The target was a metalloprotease, possibly a single domain of it: MKITVQRSGGVAGTKKTWTIRPEPPEDTDRWQPLIEACPWDAAAATGGATGQPDRFMYSIRADQRRAVLPEHELTGPWRDLVESARAAAEEEAPPELT

The starting binder was this nanobody, numbered sequentially along the chain: QVQLVESGGGLVQAGGSLRLSCTASGRTVSDFNMAWFRQAPGKERDRVSAIYPEDGETWYHDSVKGRFTISRDNAKNTVYLQMNSLKPEDTAVYYCAALDPRSPGGSGPFFYWGQGTQVTVSS

Here is the predicted structure of the unmutated complex.
Amino acid sequence: MKITVQRSGGVAGTKKTWTIRPEPPEDTDRWQPLIEACPWDAAAATGGATGQPDRFMYSIRADQRRAVLPEHELTGPWRDLVESARAAAEEEAPPELT
Amino acid sequence: QVQLVESGGGLVQAGGSLRLSCTASGRTVSDFNMAWFRQAPGKERDRVSAIYPEDGETWYHDSVKGRFTISRDNAKNTVYLQMNSLKPEDTAVYYCAALDPRSPGGSGPFFYWGQGTQVTVSS
């Protein structure tokens, strides 16, 4: 299982990516319920609808599923998935040692 | 570890109101994305509402918007679900949940669940 969250835009026009590869059994026990709760079909239909130049846009991928959301639509199941993915990716990033 | 105990379920006529409570122990509700789920017989468990600690944002499933209100009282370590204008379709076991995005040891997100409380809405 691979989950990728990409945040782009904002005031600075920056781009940041969080990628995680959950392993069994956590992929099924912990991640799959968050992924399945998200309305992937509806998000695909509404991607990029607002035009707020200083807001972030989110691109979210879980295996073959993909969604693009403006920041204000990152609510409920999407917020849970993205927060969890960002937390996991940041925890796996090693600190600078030298 | 957090333990969650729901209360306030029962039998009510359609159009009536109930208030569910979820009291946490071991850890504070402000450490978690708190949510209510419900499960009717023969159906999948559905997310009903959520409240987020960092900004107090709330989320509602479309089927309950305008009728249900989630709130949090940090002093009592309790989350509430005020359910108004109840319909027979709202009949389910209601579960309080606490989502920890980082669970101990970095194993990924984890839900802590209460035991559930039955809500029955009669016509």

All structures and binding effects here came from computation, not measurement.

## Round 1

Swapping in E54Y/R102M gave a far weaker predicted binder than the starting sequence. The binder's E54, in CDR2, had sat near the like-charged E83 of the target, while R102, in CDR3, had rested against target A87. Removing a charge repulsion should ordinarily help, but this variant could not be placed reliably on the target, so the contacts left the loss unexplained.

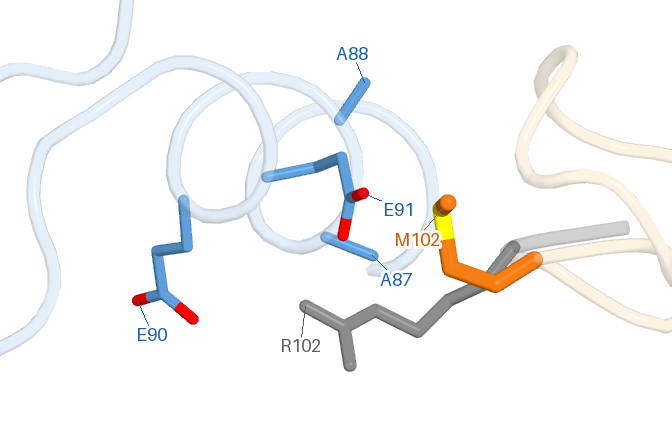
The R102M change is shown near target A87, E90 and E91, with the old side chain gray, the new one orange and target residues blue. Only one of the repeated predictions is pictured each time, with dashes for its possible hydrogen bonds; a bond that most other predictions lack is treated as absent in the text.

## Round 2

With Y52R/S107N, the binder was predicted to engage the target much less readily. Its Y52 had lain against target R79 and D80, hydrogen-bonding to D80 and the backbone of G76, whereas its S107 had only grazed the target. No dependable binding position emerged. An arginine beside target R79 may have traded aromatic packing for repulsion.

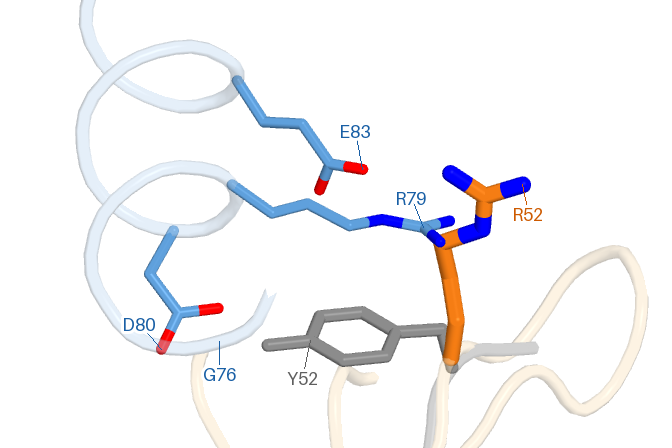
Y52R is overlaid on the parent's pose beside target G76, R79, D80 and E83.

## Round 3

The binder with Y52F/S107A/G108Y was expected to bind far less avidly than the parent sequence. Phenylalanine kept the ring at binder position 52 but dropped the hydroxyl. The binder's G108, whose backbone had hydrogen-bonded to target R30, acquired a bulky side chain that may have distorted the loop. Without a trustworthy model of the complex, the three effects could not be separated.

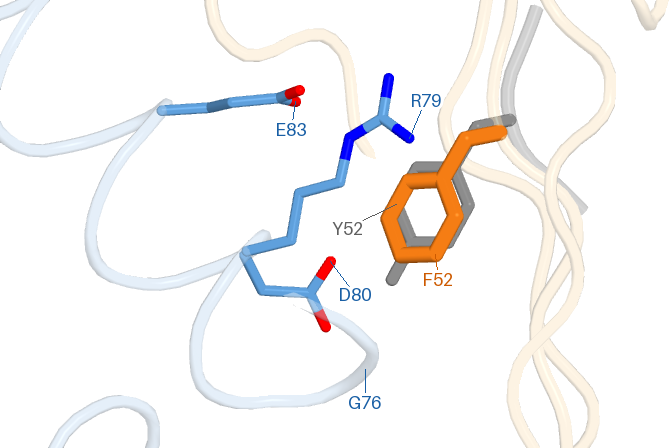
Y52F appears among target G76, R79, D80 and E83.

## Round 4

Against this target, the Y52T/F110D variant was computed to be a much worse binder than the parent sequence. Its placement was uncertain, but it had lost two aromatic rings, one from beside target R79 and one from against target R30. Small polar side chains probably could not replace the broad surface that a ring offers an arginine.

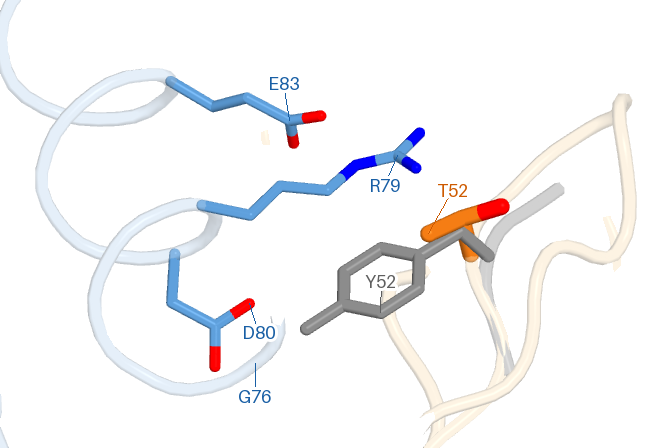
Y52T is superimposed on the parent's pose near target G76, R79 and D80.

## Round 5

Swapping in E54F/P101I produced a stronger predicted binder, which became the parent sequence. The new F54 made no consistent contact, but the negative charge near target E83 was gone. Where the binder's P101 had touched target S84, I101 reached both E83 and S84, and the binder's L99 gained contact with target L34. Charge relief and broader packing could each have contributed.

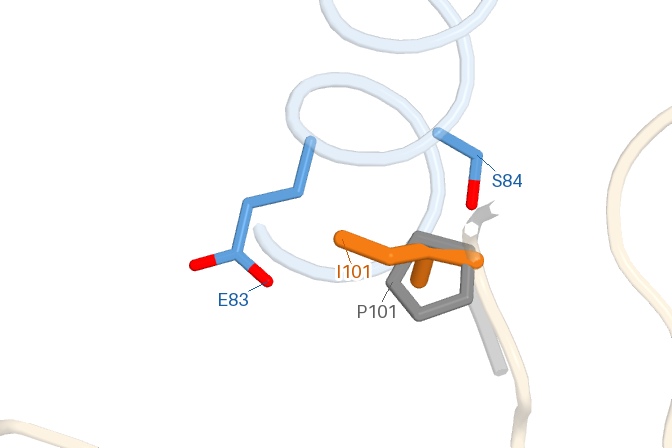
P101I is shown next to target E83 and S84.

## Round 6

Carrying N33R/I101N/S107E, the binder was predicted to bind far less readily, despite several new polar contacts. In CDR1, R33 made salt bridges to target D80 and E83, where N33 had made hydrogen bonds. The binder's N101 hydrogen-bonded to target S84, and its E107 paired with target R30 but also approached the like-charged E26.

Meanwhile, binder L99 lost target L34, and binder G108 lost its backbone bond to target R30. Those losses and the repulsion may have outweighed the new salt bridges, which also carry the cost of stripping water from charged groups.

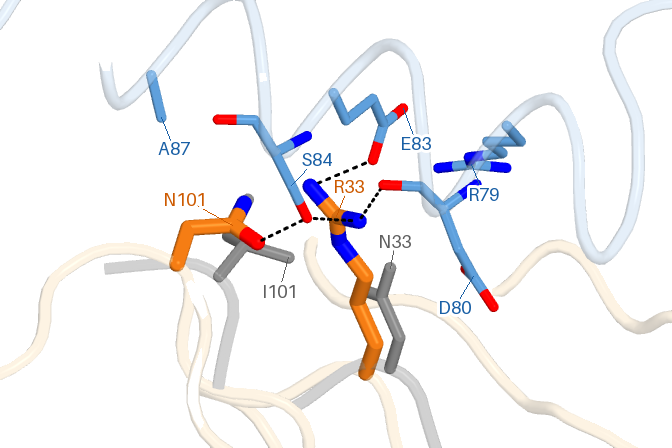
N33R/I101N is drawn with target D80, E83, S84 and A87.

## Round 7

The binder with Y52F/P104R/F110W was expected to bind much less avidly than the parent sequence. Its Y52 had hydrogen-bonded to target G76 and D80, its F110 had leaned on target R30, and its P104 had lacked a steady partner. The variant found no convincing position, and the old contacts did not identify which change was responsible.

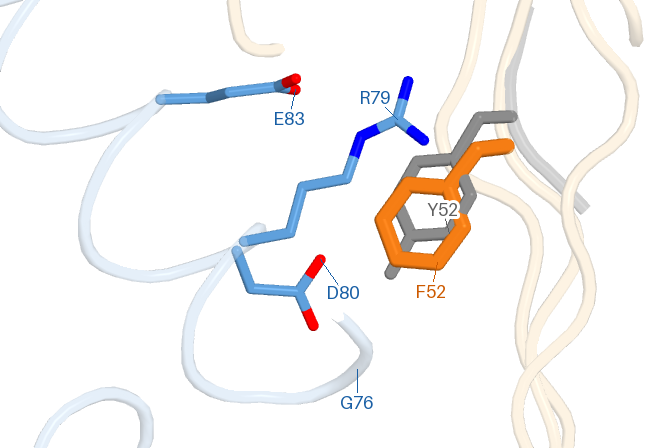
Y52F is seen alongside target G76, R79 and D80.

## Round 8

For this target, Y52D/I101Q made a far worse predicted binder than the parent sequence. The complex could not be modelled with confidence. Aspartate would have put a negative charge near target D80 while removing a ring from target R79, a plausible double penalty. Glutamine also replaced the isoleucine that had fitted against target E83 and S84.

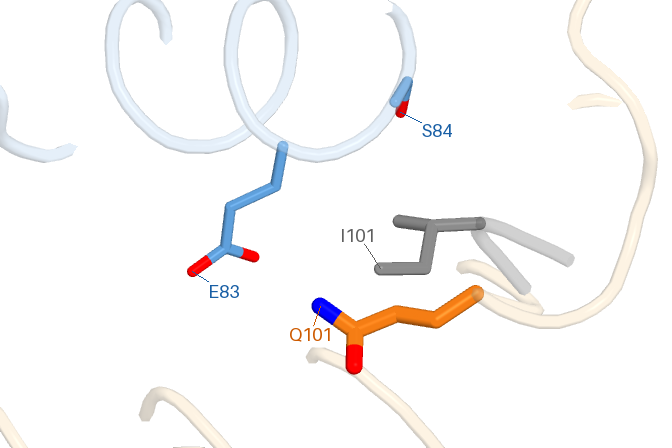
I101Q is laid onto the parent's pose by target E83 and S84.

## Round 9

Swapping in D55W/I101H/S107N/F110D left a much weaker predicted binder. Tryptophan could not keep the salt bridge from binder D55 to target R79, and the binder's I101 and F110 both gave way to more polar residues. No reliable arrangement emerged, perhaps because contacts in CDR2 and CDR3 were disturbed together.

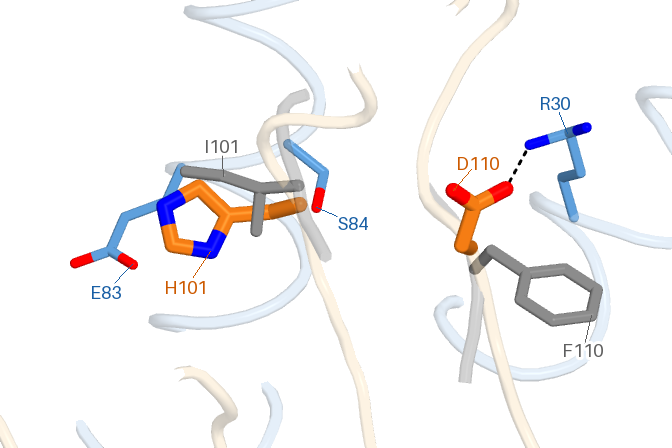
I101H/F110D is shown with target R30, E83 and S84.

## Round 10

With D55Q/P109R, the binder was computed to engage the target far less readily. Glutamine removed a charge that had paired with target R79. The binder's P109 had nestled among target R30, W31, L34 and S84, a partly hydrophobic site that probably suited a compact ring better than a long, positive side chain. The variant's own contacts remained uncertain.

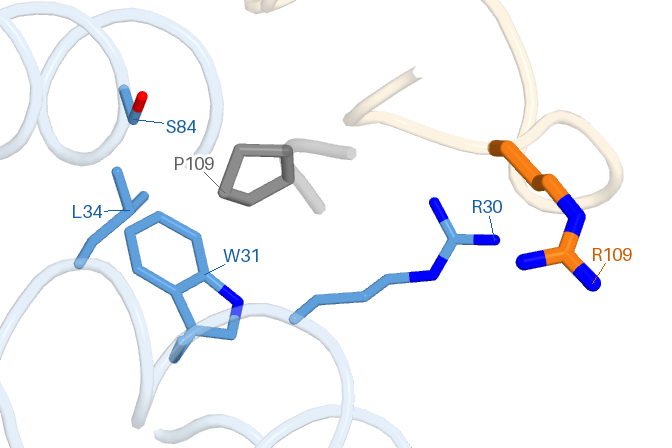
P109R is overlaid on the parent's pose among target R30, W31, L34 and S84.

## Round 11

The binder with Y52R/L99P/F110Y was expected to bind far less avidly than the parent sequence. It had no clear docking position. Arginine at binder position 52 again risked repelling target R79, and proline may have reshaped CDR3 while removing leucine's contacts with target L34 and D80. The effect of tyrosine near target R30 could not be separated out.

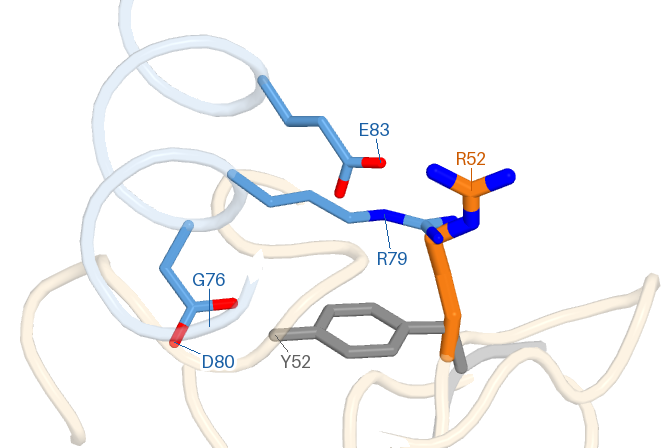
Y52R is set onto the parent's pose next to target G76, R79 and D80.

## Round 12

Toward the target, the W59Y/S107H/G108S variant was a worse predicted binder than the parent sequence. The binder's W59 had covered target T75, G76 and P77, but the smaller tyrosine missed T75. The backbone hydrogen bond to target R30 moved from binder position 108 to H107, leaving S108 only brushing that arginine. Reduced coverage or a shifted loop could have explained the decline.

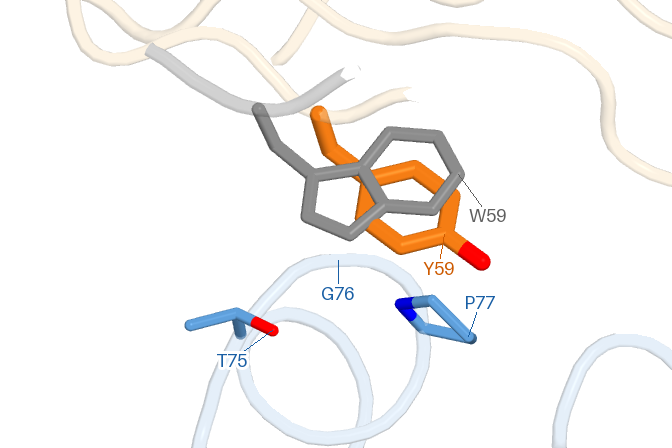
W59Y appears beside target T75, G76 and P77.

## Round 13

Swapping in L99I/S103F gave a far weaker predicted binder. Its L99 had contacted target L34 and D80, while its S103 had only skimmed target R30. No dependable complex emerged. Isoleucine branches closer to the backbone than leucine, and phenylalanine is much larger than serine, so either might have strained CDR3.

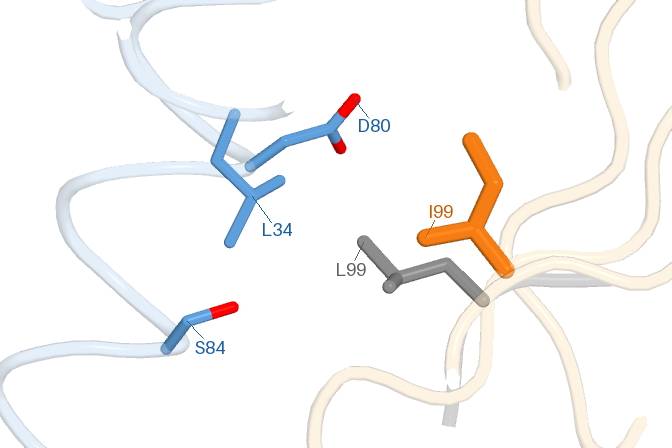
L99I is drawn near target L34, D80 and S84.

## Round 14

Once it carried I101L/S103T/P109D, the binder was predicted to bind much less readily. The first two changes were chemically modest, while the third put a charge where proline had met target W31 and L34. That mismatch seemed the likeliest cause, although it was not tested alone and the variant could not be positioned reliably.

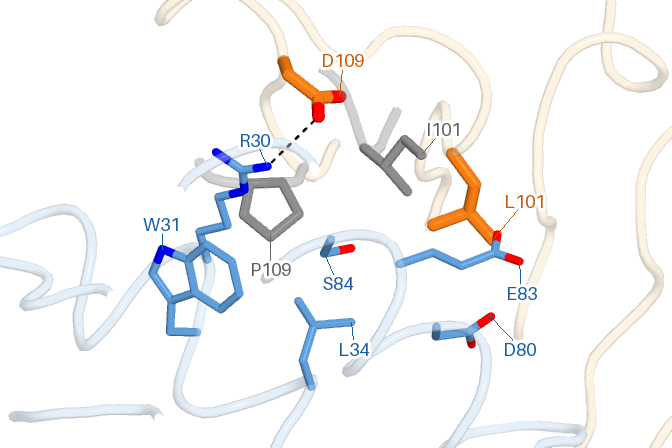
I101L/P109D is shown with target R30, W31, L34, E83 and S84.

## Round 15

The binder with Y52F/S103G/S107G/F110Y was expected to bind more avidly than the parent sequence, and took its place. Its F52 lost tyrosine's hydrogen bonds but stayed against target G76 and R79, and its E57 gained a hydrogen bond to target T75. The binder's G103, G107 and Y110 touched the target only lightly, so the source of the gain was unclear.

Still, the hydroxyl at binder position 52 was dispensable here. That suggested the losses with Y52F in rounds 3 and 7 had depended on the surrounding sequence.

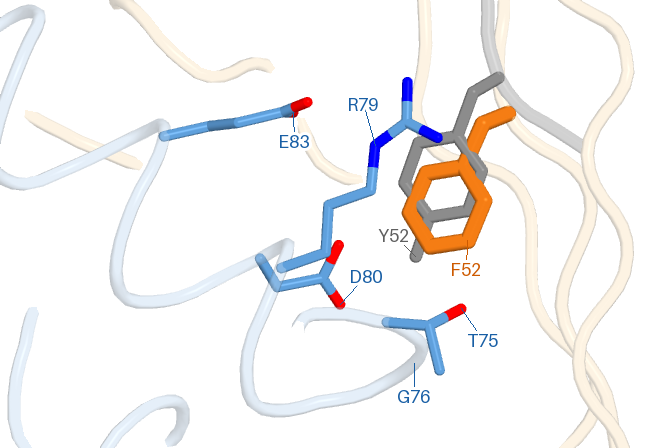
Y52F is pictured with target T75, G76, R79 and D80.

## Round 16

Against the target, the E57F/W59F variant was computed to be a far worse binder than the new parent sequence. Its F59 still covered target T75, G76 and P77. Its F57, however, merely grazed target R79, having lost both the salt bridge there and the hydrogen bond to target T75. This pointed toward the missing glutamate, though the smaller ring at position 59 may also have mattered.

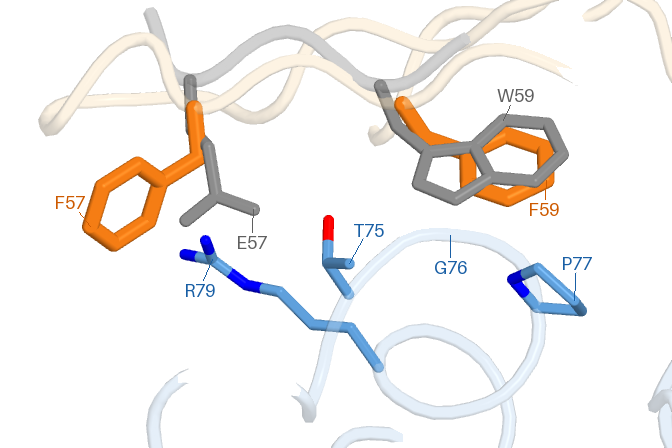
E57F/W59F is seen beside target T75, G76, P77 and R79.

## Round 17

Swapping in P53R/G107S/Y110W yielded a stronger predicted binder, which was carried forward as the parent sequence. The binder's W110 lay against target D29 and R30, where tyrosine had hardly reached R30, and its restored S107 also settled against that arginine. Its R53 only brushed target E83, although their charges were complementary. Fuller packing around target R30 was a plausible explanation, but no change was tested alone.

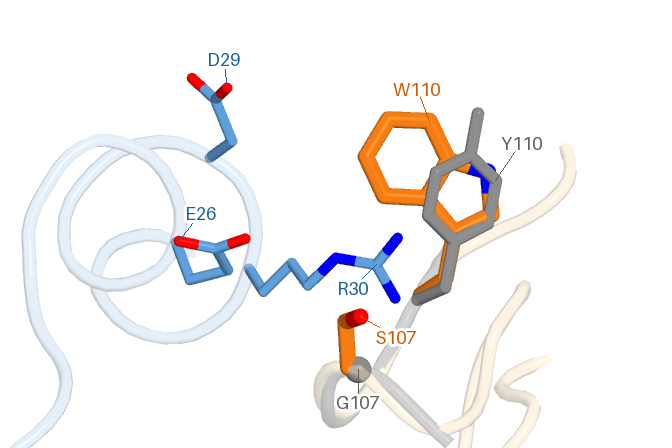
G107S/Y110W is drawn with target E26, D29 and R30.

## Round 18

With F52Y/W59I/R102N/P109N, the binder was predicted to bind far less readily, so the parent sequence stayed. The variant had no reliable placement. Tyrosine had been tolerated at binder position 52 before, which made the other changes more suspect. They removed the ring over target T75 to P77, a salt bridge that binder R102 had by then formed with target E91, and the proline against target W31 and L34.

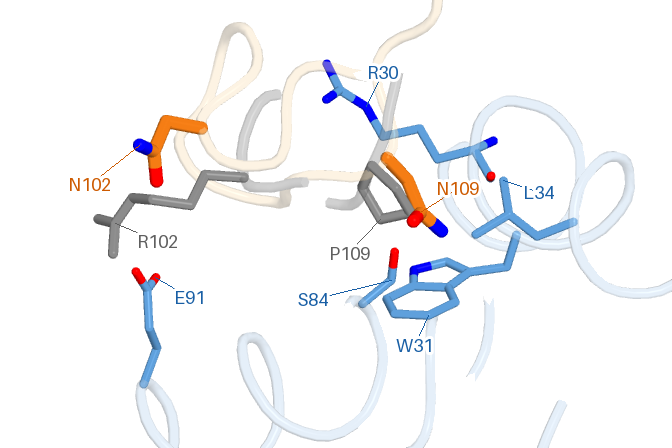
R102N/P109N is overlaid on the parent's pose with target R30, W31, L34, S84 and E91.

## What the predictions favored

The best design came from round 17 and was predicted to bind far better than the start, from which it differed by Y52F/P53R/E54F/P101I/S103G/F110W: QVQLVESGGGLVQAGGSLRLSCTASGRTVSDFNMAWFRQAPGKERDRVSAIFRFDGETWYHDSVKGRFTISRDNAKNTVYLQMNSLKPEDTAVYYCAALDIRGPGGSGPWFYWGQGTQVTVSS

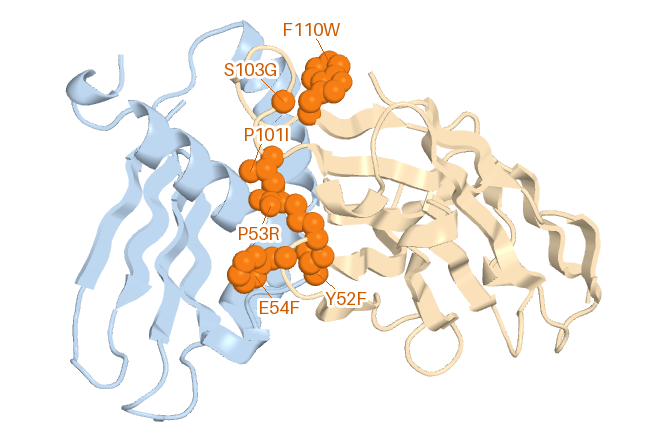
The whole final complex shows the target in pale blue, the binder in pale orange and the side chains that differ from the start as orange spheres.

Around the target's T75 to R79, the predictions favored aromatic rings and acids in CDR2. That meant phenylalanine or tyrosine at binder position 52, tryptophan at 59, and D55 and E57 paired with target R79. The neighboring acids of the target took different partners: binder N33 hydrogen-bonded to target D80 and E83, framework R47 paired with target D80, and binder R102 paired with target E91.

In CDR3, they favored close, largely hydrophobic packing. The binder's L99 and F111 met target L34, its I101 met target E83, and its P109 sat among target R30, W31, L34 and S84. Target R30 was also held by a small S107, the backbones of P104 and G108, and a large ring at 110, all from the binder.

Because changes always came in groups, the cautions remained inferences. The predictions disfavored losing the ring at binder position 52, replacing the acids at 55 or 57, disturbing L99 or G108, and putting polar or charged side chains at 109 or aspartate at 110. They also leaned against acids near target E26, D80 or E83, and against adding salt bridges at the expense of existing packing and backbone hydrogen bonds.